# Fitting a minibinder to an acyl carrier protein

A binder for this site had to cover exposed methionine, leucine and valine side chains while accommodating the serines, acids and backbone groups among them, which are costly to strip of water. The target was an acyl carrier protein from Saccharothrix, and the binder was a 78-residue helical miniprotein. All structures and binding effects described here were inferred by computation, and none was measured.

Target sequence: MTTAVPTHAEALAVVRGELARQLAVDVELIPPTARVYELPEVDSMKLMAALVAIEQRYGVTVEQSAEVVHLTIDELTAILVTTIEGQRA

Starting binder: LREYFKETRSEFEGLYAAYLSIAIDEGNEKKAKKLRKIKEEFEKELEELEEDEEVTELDIKELLLKYSMKMFFEYRKN

Here is the predicted structure of the unmutated complex.
Amino acid sequence: MTTAVPTHAEALAVVRGELARQLAVDVELIPPTARVYELPEVDSMKLMAALVAIEQRYGVTVEQSAEVVHLTIDELTAILVTTIEGQRA
Amino acid sequence: LREYFKETRSEFEGLYAAYLSIAIDEGNEKKAKKLRKIKEEFEKELEELEEDEEVTELDIKELLLKYSMKMFFEYRKN
């Protein structure tokens, strides 16, 4: 667990990488502008696994609603960074 | 597309049954009530999609994902 708040770019790379891993697709298929529900091969189990893995990496819990599926990857990343900032303060 | 609706219902029902079973085993009636409400909302919206001649597989996938995640977030509130 890191104690520093990641930059948006750093967090974005982690988010995209973890999603690519769980979905078993190239990270290039997960552009920052894509919405979560649009991702190739996405289902709820893979999405849950990705979110939990990201939370474990940063030692946080992301409190979000089901509307997360409508967020872009950029928006999800912004929420993650904000969550990390709040929980490290 | 009709088969996709069937598969979607089957997948949702399996997840719902699992979450509901856990809530019942814990004696958590408030969570069970919320899960039943989520199921009712899902079924209503899915029926609306079945009536829409312009519906796509992506629309159905979106709905399934939305409501599956709704159950997930409800469950982890404990």
């Amino acid at each position: 667990m890191t104690t520093a708040v990641p930059t948006h770019a750093e967090a974005l790379a982690v988010v995209r990488g973890e999603l690519a891993r769980q979905l078993a697709v190239d990270v290039e298929l997960i552009p920052p502008t894509a919405r979560v529900y649009e991702l190739p091969e996405v289902d709820s189990m893979k999405l849950m696994a990705a979110l939990v893995a990201i939370e474990q990496r940063y030692g946080v819990t992301v409190e979000q609603s089901a509307e997360v599926v409508h967020l872009t990857i950029d928006e999800l990343t912004a929420i993650l960074v904000t969550t990390i900032e709040g929980q490290r303060a | 597309l009709r088969e996709y609706f069937k598969e979607t219902r089957s997948e949702f029902e399996g997840l719902y049954a699992a979450y509901l079973s856990i809530a019942i085993d814990e004696g958590n009636e408030k969570k069970a009530k919320k899960l039943r409400k989520i199921k009712e909302e899902f079924e209503k919206e899915l029926e609306e999609l079945e009536e829409d001649e312009e519906v796509t597989e992506l629309d159905i996938k979106e709905l399934l994902l939305k409501y599956s995640m709704k159950m997930f977030f409800e469950y982890r509130k404990n």

The starting binder met the target through its third helix. Its Leu65 and Met69 lay against target Ser44, Leu47 and Val69, Phe72 touched target Met48, and Phe73 covered the stretch around target Gln64. At one end, binder Lys61 and Glu62 made hydrogen bonds to the target's Leu39 backbone and His70, respectively; at the other, binder Arg76 formed a salt bridge with target Glu55.

A script chose the edits. Each candidate was built on, and compared with, the best design so far, called the template.

## Lys39Arg and Lys66Tyr

Binder Lys39, in helix 2, had no lasting contact with the target, while Lys66, in helix 3, only grazed target Ala66, Glu67, Val69 and His70. With arginine at 39 and tyrosine at 66, the modelled interface improved, and this candidate became the template. Tyr66 settled against all four residues and hydrogen-bonded to Glu67, while Arg39 stayed clear. Binder Met69 also gained target Ala66, though Phe73 lost target Val68. The ring's fuller coverage probably explained the gain, but the edits were not separated.

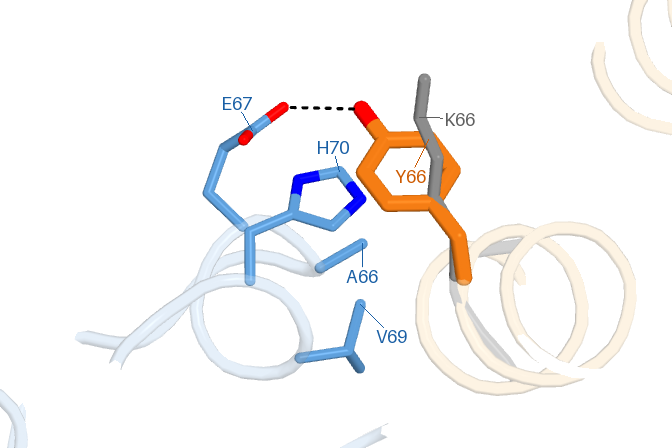
Lys66Tyr beside target Ala66, Glu67, Val69 and His70, with the old side chain gray, the new one orange and target residues blue. These views use one predicted model apiece and draw its polar contacts as dashes; the text goes by what most predictions agree on, which may be fewer bonds.

## Tyr66Trp and Ser68Tyr

The binder's new Tyr66 gave way to tryptophan, and Ser68, which brushed target Ser44, became tyrosine. Predicted binding was greatly reduced, and the template stood. Trp66 kept only target Ala66 and His70, without the hydrogen bond. Tyr68 leaned on target Ser44, but binder Met69 lost that residue and Leu65 lost target Val42. Either larger ring may have disturbed the seating of the helix.

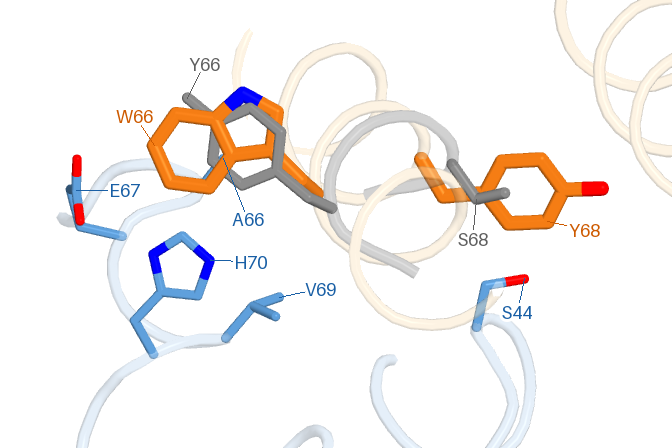
Tyr66Trp and Ser68Tyr with target Ser44, Ala66, Glu67, Val69 and His70.

## Phe72Leu

Binder Phe72, resting on target Met48 from helix 3, was changed to leucine. This candidate was a better predicted binder and became the template. Leu72 touched target Ser44 and Met45 as well as Met48, suggesting that a branched aliphatic group suited this methionine-rich surface better than a flat ring.

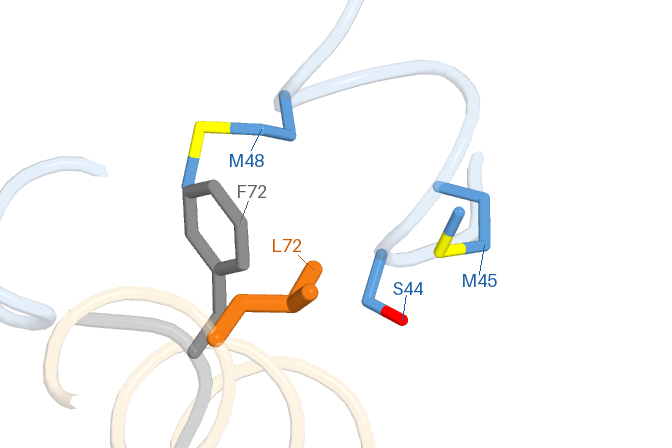
Phe72Leu against target Ser44, Met45 and Met48.

## Met69Trp and Arg76Asn

Binder Met69 sat centrally among target Ser44, Leu47, Met48, Ala66 and Val69, while Arg76 touched target Met48 and Gln64 and paired with Glu55. Substituting tryptophan and asparagine was predicted to weaken binding severely, and neither was kept. Trp69 reached further, to target Leu51, Gln64 and Val68, and hydrogen-bonded to the Ser65 backbone. However, Asn76 made no salt bridge, and binder Phe73 lost target Met48 and Ala66. The missing charge, crowding by the indole, or both could have been responsible.

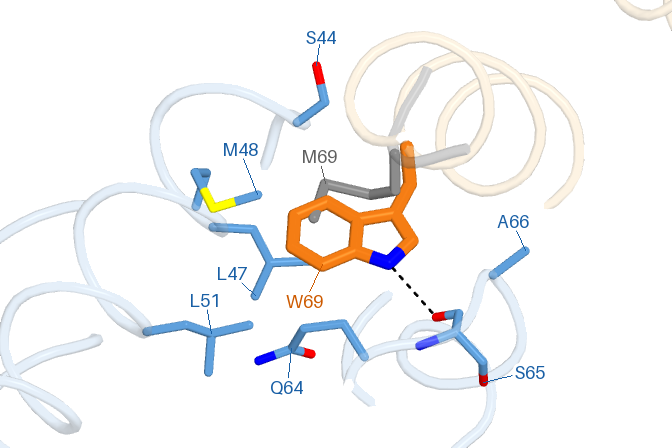
Met69Trp among target Ser44, Leu47, Met48, Leu51, Gln64, Ser65 and Ala66.

## Ala17Glu, Glu54Asn and Tyr66Leu

Two edits fell away from the interface, at binder Ala17 in helix 1 and Glu54 in a loop; the third replaced the tyrosine bonded to target Glu67. Predicted binding was essentially unchanged, so the template remained. Leu66 covered the same four target residues without a hydrogen bond, and binder Met69 lost target Met48. Nonpolar coverage at position 66 thus seemed to matter more than the hydroxyl.

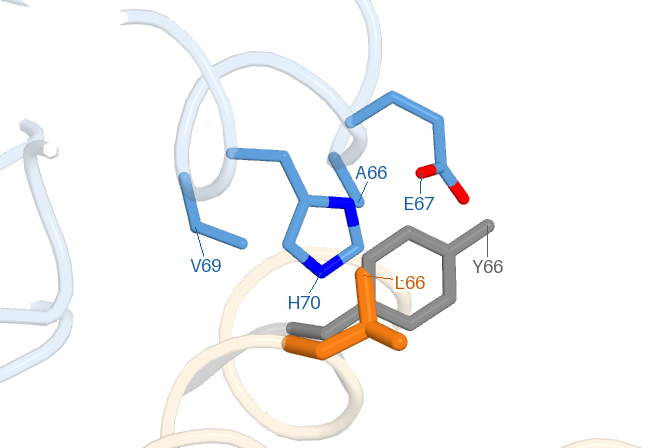
Tyr66Leu beside target Ala66, Glu67, Val69 and His70.

## Leu72Ala and Phe73Leu

Binder Leu72 lay on target Ser44, Met45 and Met48, and Phe73 now spanned target Met48, Gln64, Ser65, Ala66 and Val68. Trimming them to alanine and leucine was predicted to be neutral and was not carried forward. Ala72 scarcely reached Met48, while Leu73 retained Met48, Gln64 and Ser65. The contacts did not explain why this smaller footprint was tolerated.

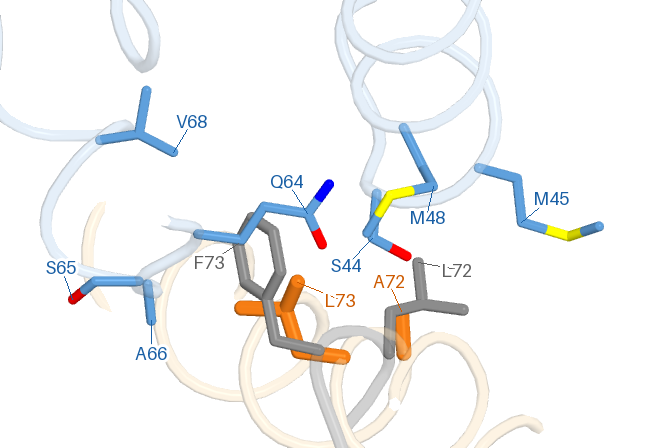
Leu72Ala and Phe73Leu with target Ser44, Met45, Met48, Gln64, Ser65, Ala66 and Val68.

## Glu47Asp

Binder Glu47, in helix 2 and out of contact with the target, was shortened by one methylene. The modelled interface neither improved nor deteriorated, and the template was retained. Asp47 preserved the charge and likewise found no target partner.

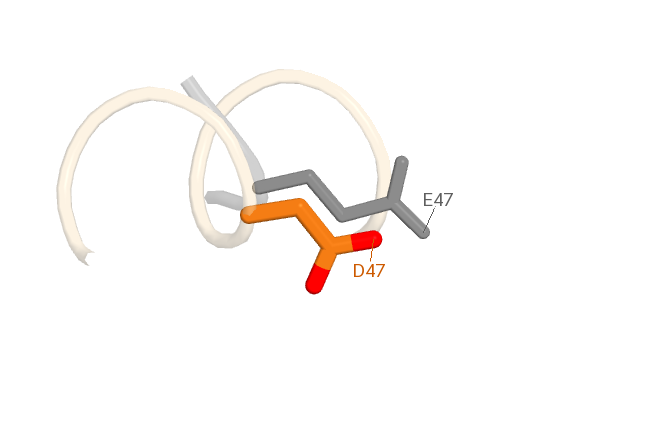
Glu47Asp, with no target residue near enough to draw.

## Tyr66Asn and Arg76Gln

Amides replaced binder Tyr66 and Arg76, the partners of target Glu67 and Glu55. The result was a poorer predicted binder and was set aside. Asn66 touched only target Val69 and His70, Gln76 traded the salt bridge for a hydrogen bond to target Gln64, and binder Met69 lost target Met48. Reduced coverage and the lost charge pair were both plausible causes.

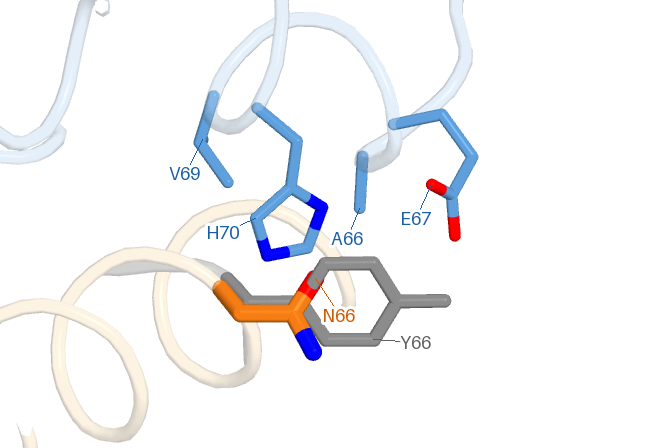
Tyr66Asn beside target Ala66, Glu67, Val69 and His70.

## Leu58Val, Tyr66Ala and Phe73His

Three side chains of binder helix 3 were made smaller: Leu58 on target Tyr37 and Glu38, Tyr66 on the patch around target Glu67, and Phe73 between target Met48 and Val68. The modelled interface deteriorated sharply, and the edits were dropped. Val58 kept only Tyr37, the new alanine hardly reached the target, and His73 exchanged broad packing for a hydrogen bond to the target's Gln64 backbone. The combined loss of nonpolar contact was the likely cause.

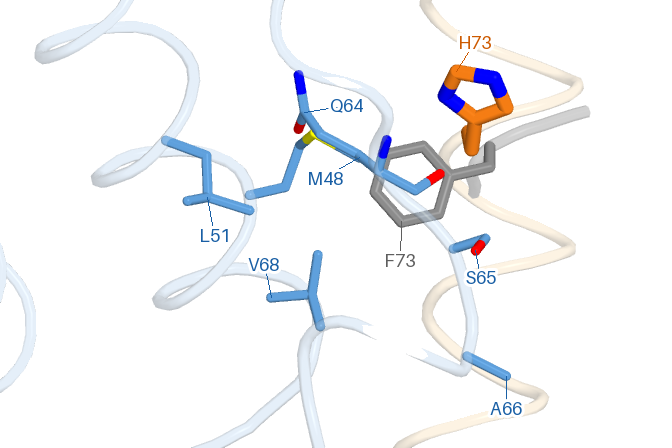
Phe73His with target Met48, Leu51, Gln64, Ser65, Ala66 and Val68.

## Leu65Phe and Phe73Gln

Binder Leu65, nestled among target Tyr37, Val42, Asp43, Ser44, Leu47 and Val69, became phenylalanine, while Phe73, over target Met48 and Gln64, became glutamine. The pair was predicted to be strongly deleterious and was discarded. Phe65 kept the leucine's neighbours and added target Val36, but Gln73, like histidine, made only the backbone hydrogen bond. Lost packing at 73 was a reasonable suspect, although crowding at 65 could not be excluded.

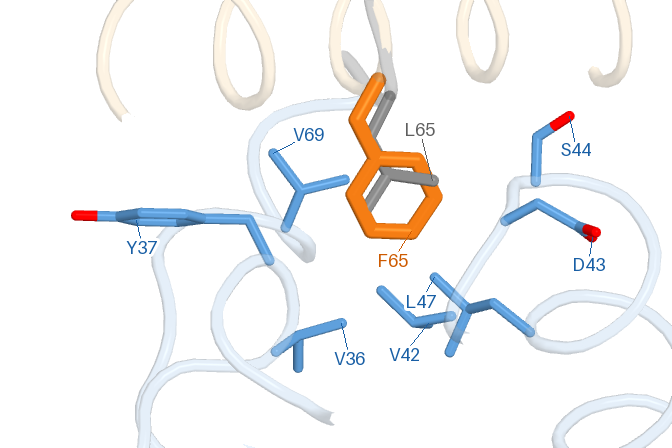
Leu65Phe among target Val36, Tyr37, Val42, Asp43, Ser44, Leu47 and Val69.

## Glu3Arg, Glu11Asn and Tyr19Leu

Of these three residues in binder helix 1, only Tyr19 reached the target, glancing off Met45. Predicted binding was improved, and all three edits entered the template. None of the new side chains held a target contact, so the contacts offered no explanation. Making the binder less negative might have suited a site bearing several acids.

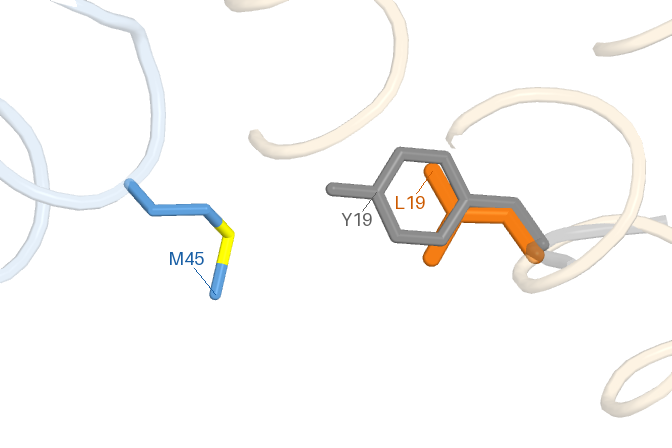
Tyr19Leu near target Met45.

## Asp25Gly and Lys34Glu

Neither binder Asp25, in helix 1, nor Lys34, in helix 2, engaged the target. Changing them to glycine and glutamate left predicted binding about the same, and the template stayed. Both remained outside the interface, and binder Arg76 lost its contact with target Met48 at no evident cost.

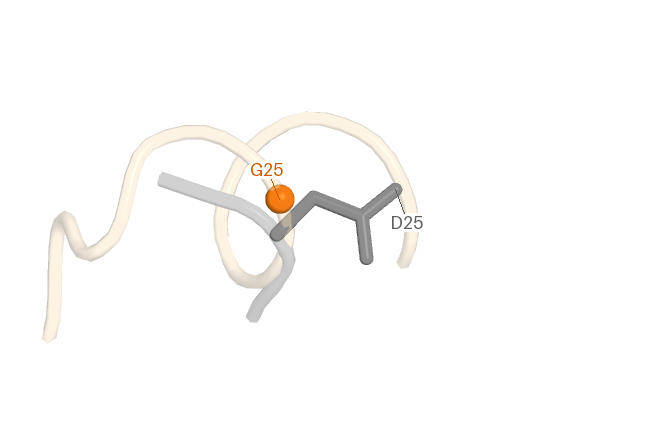
Asp25Gly, with no target residue close enough to show.

## Arg2Pro and Leu20Lys

Proline and lysine replaced binder Arg2 and Leu20, two helix 1 residues without target partners. These edits were predicted to be neutral and were not adopted. Neither created a contact, and proline was probably tolerated because the first turn of a helix has little need of its backbone NH.

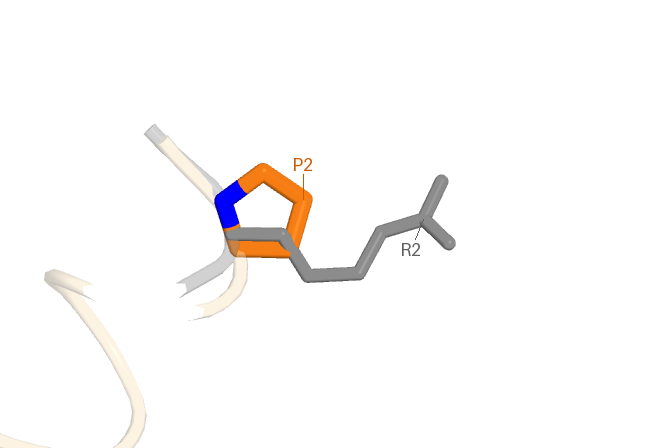
Arg2Pro, with no target residue within drawing range.

## Ala18Val

Binder Ala18, also in helix 1 and off the interface, was enlarged to valine. The candidate was a comparable predicted binder and did not displace the template. The added methyl groups found nothing on the target to cover.

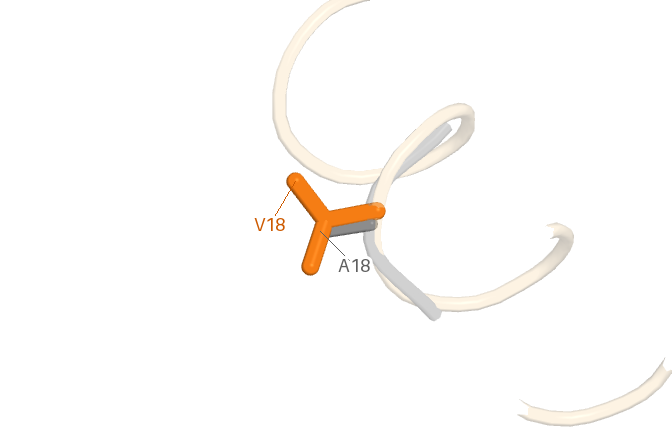
Ala18Val, too far from the target for any of its residues to appear.

## Ala17Gln and Met71Leu

Binder Ala17 had no target partner, and neither did Met71, despite lying in helix 3. With glutamine and leucine in their places, predicted binding hardly moved, and the template was kept. Neither new residue engaged the target; position 71 presumably pointed away from the binding face.

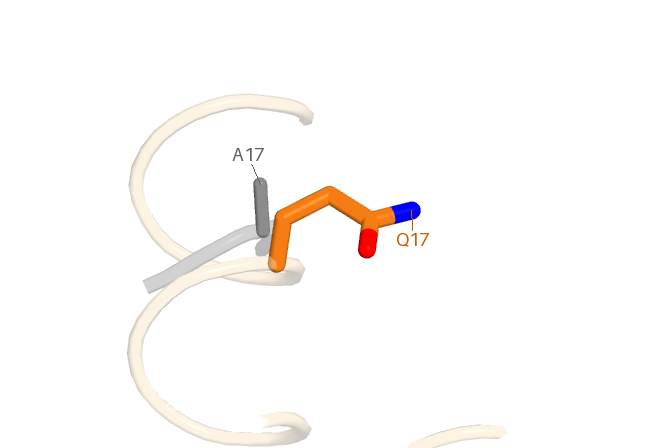
Ala17Gln, with no target residue nearby to draw.

## Leu58Ile, Lys70Ile and Phe73Asn

Isoleucines replaced binder Leu58, on target Tyr37 and Glu38, and Lys70, on target Ala66, while asparagine replaced the broadly packed Phe73. Together they were predicted to weaken binding and were rejected. The isoleucines retained Tyr37 and Ala66, respectively, but binder Tyr66 lost target Val69. Asn73 made only the hydrogen bond to the target's Gln64 backbone, again suggesting that this bond was a poor substitute for nonpolar packing.

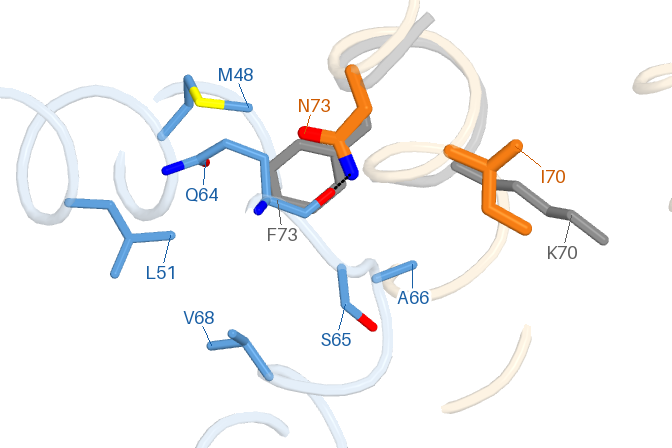
Phe73Asn and Lys70Ile with target Met48, Leu51, Gln64, Ser65, Ala66 and Val68.

## Tyr66Lys and Leu72Phe

Binder Tyr66, bonded to target Glu67, and Leu72, on target Ser44, Met45 and Met48, reverted to their starting identities. The modelled interface deteriorated, and the template held. Lys66 again merely skimmed its patch, and binder Met69 lost target Ala66. This time Phe72 touched the same residues as leucine, so leucine's earlier advantage may have been one of fit more than reach.

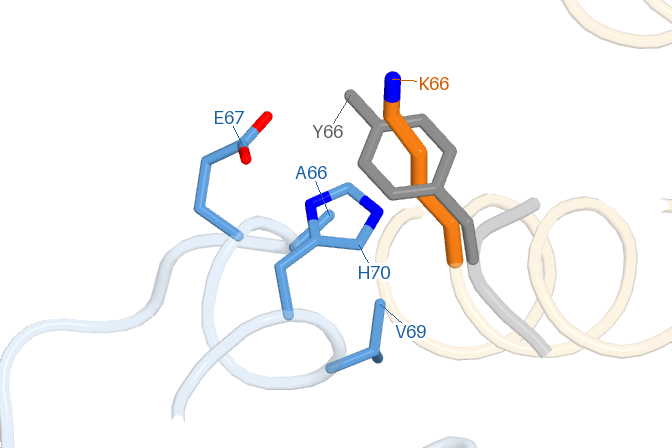
Tyr66Lys beside target Ala66, Glu67, Val69 and His70.

## Tyr16Phe

This edit removed the hydroxyl from binder Tyr16, a helix 1 residue with no persistent target contact. It was predicted to be neutral and was not retained. Phe16 also stayed off the interface, where the hydroxyl had apparently contributed little.

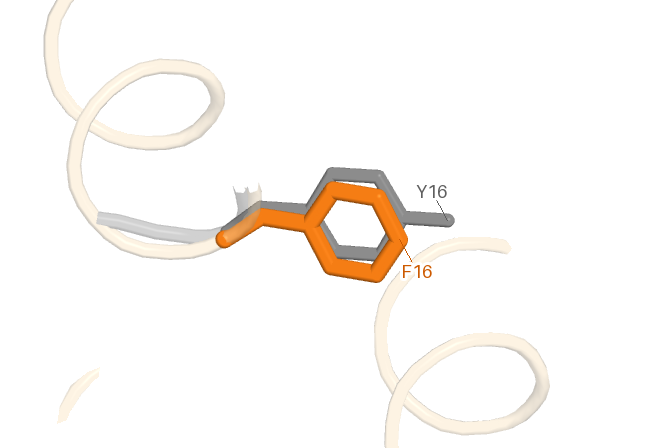
Tyr16Phe, with no target residue close enough to include.

## Glu53Pro and Tyr75Ala

Binder Glu53, in a loop, and Tyr75, in helix 3, both lacked stable target contacts. Substituting proline and alanine was predicted to be beneficial, and the candidate became the template. Neither new residue engaged the target, leaving the gain unexplained by contacts. A stiffer loop or altered packing within the binder might have helped to position helix 3.

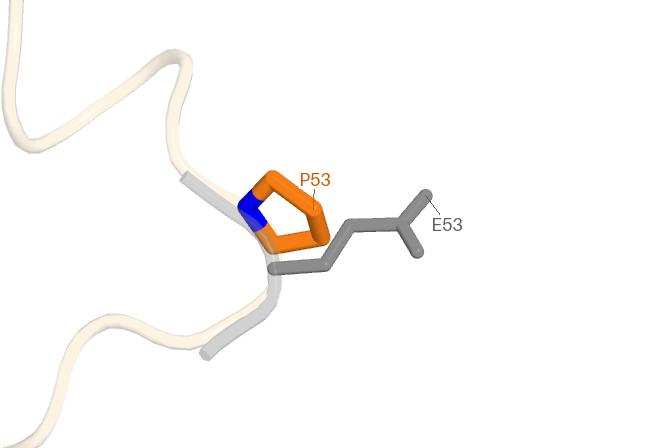
Glu53Pro, with no target residue near enough to show.

## The resulting design

That last candidate was the best overall, and a far better predicted binder than the start. It carried Glu3Arg, Glu11Asn, Tyr19Leu, Lys39Arg, Glu53Pro, Lys66Tyr, Phe72Leu and Tyr75Ala, and its interface was modelled with confidence.

Final binder: LRRYFKETRSNFEGLYAALLSIAIDEGNEKKAKKLRKIREEFEKELEELEEDPEVTELDIKELLLYYSMKMLFEARKN

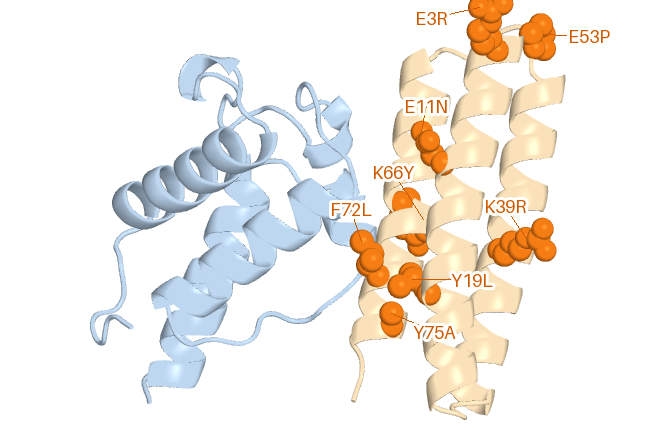
The final complex, with the target pale blue, the binder pale orange and side chains that differ from the start as orange spheres.

## What this target wants from a binder

The predictions favored one helix with a nonpolar centre and polar ends. Binder Leu65 and Met69 formed the centre, over target Ser44, Leu47 and Val69. Beside them, position 66 did best with a side chain that covered target Ala66, Glu67, Val69 and His70, with tyrosine and leucine appearing comparable. Leucine was preferred to phenylalanine at 72, although alanine was tolerated alongside Leu73. Position 73 appeared to need a hydrophobic group, phenylalanine or leucine, against target Met48, Gln64 and Ser65.

At one end of the final interface, binder Leu58 rested on target Tyr37, Lys61 hydrogen-bonded to the backbone of target Tyr37 and Leu39, and Glu62 to target His70. At the other, binder Arg76 paired with target Glu55, and both candidates lacking that arginine were poorer predicted binders.

The predictions disfavored candidates with polar residues at 73, with lysine, asparagine, alanine or tryptophan at 66, or with aromatic rings at 65, 68 or 69. Each came with other edits, so individual blame remained uncertain, but extra contacts or a new hydrogen bond did not ensure better predicted binding. Edits away from the interface were mostly neutral, though two sets improved predicted binding for reasons the contacts did not reveal.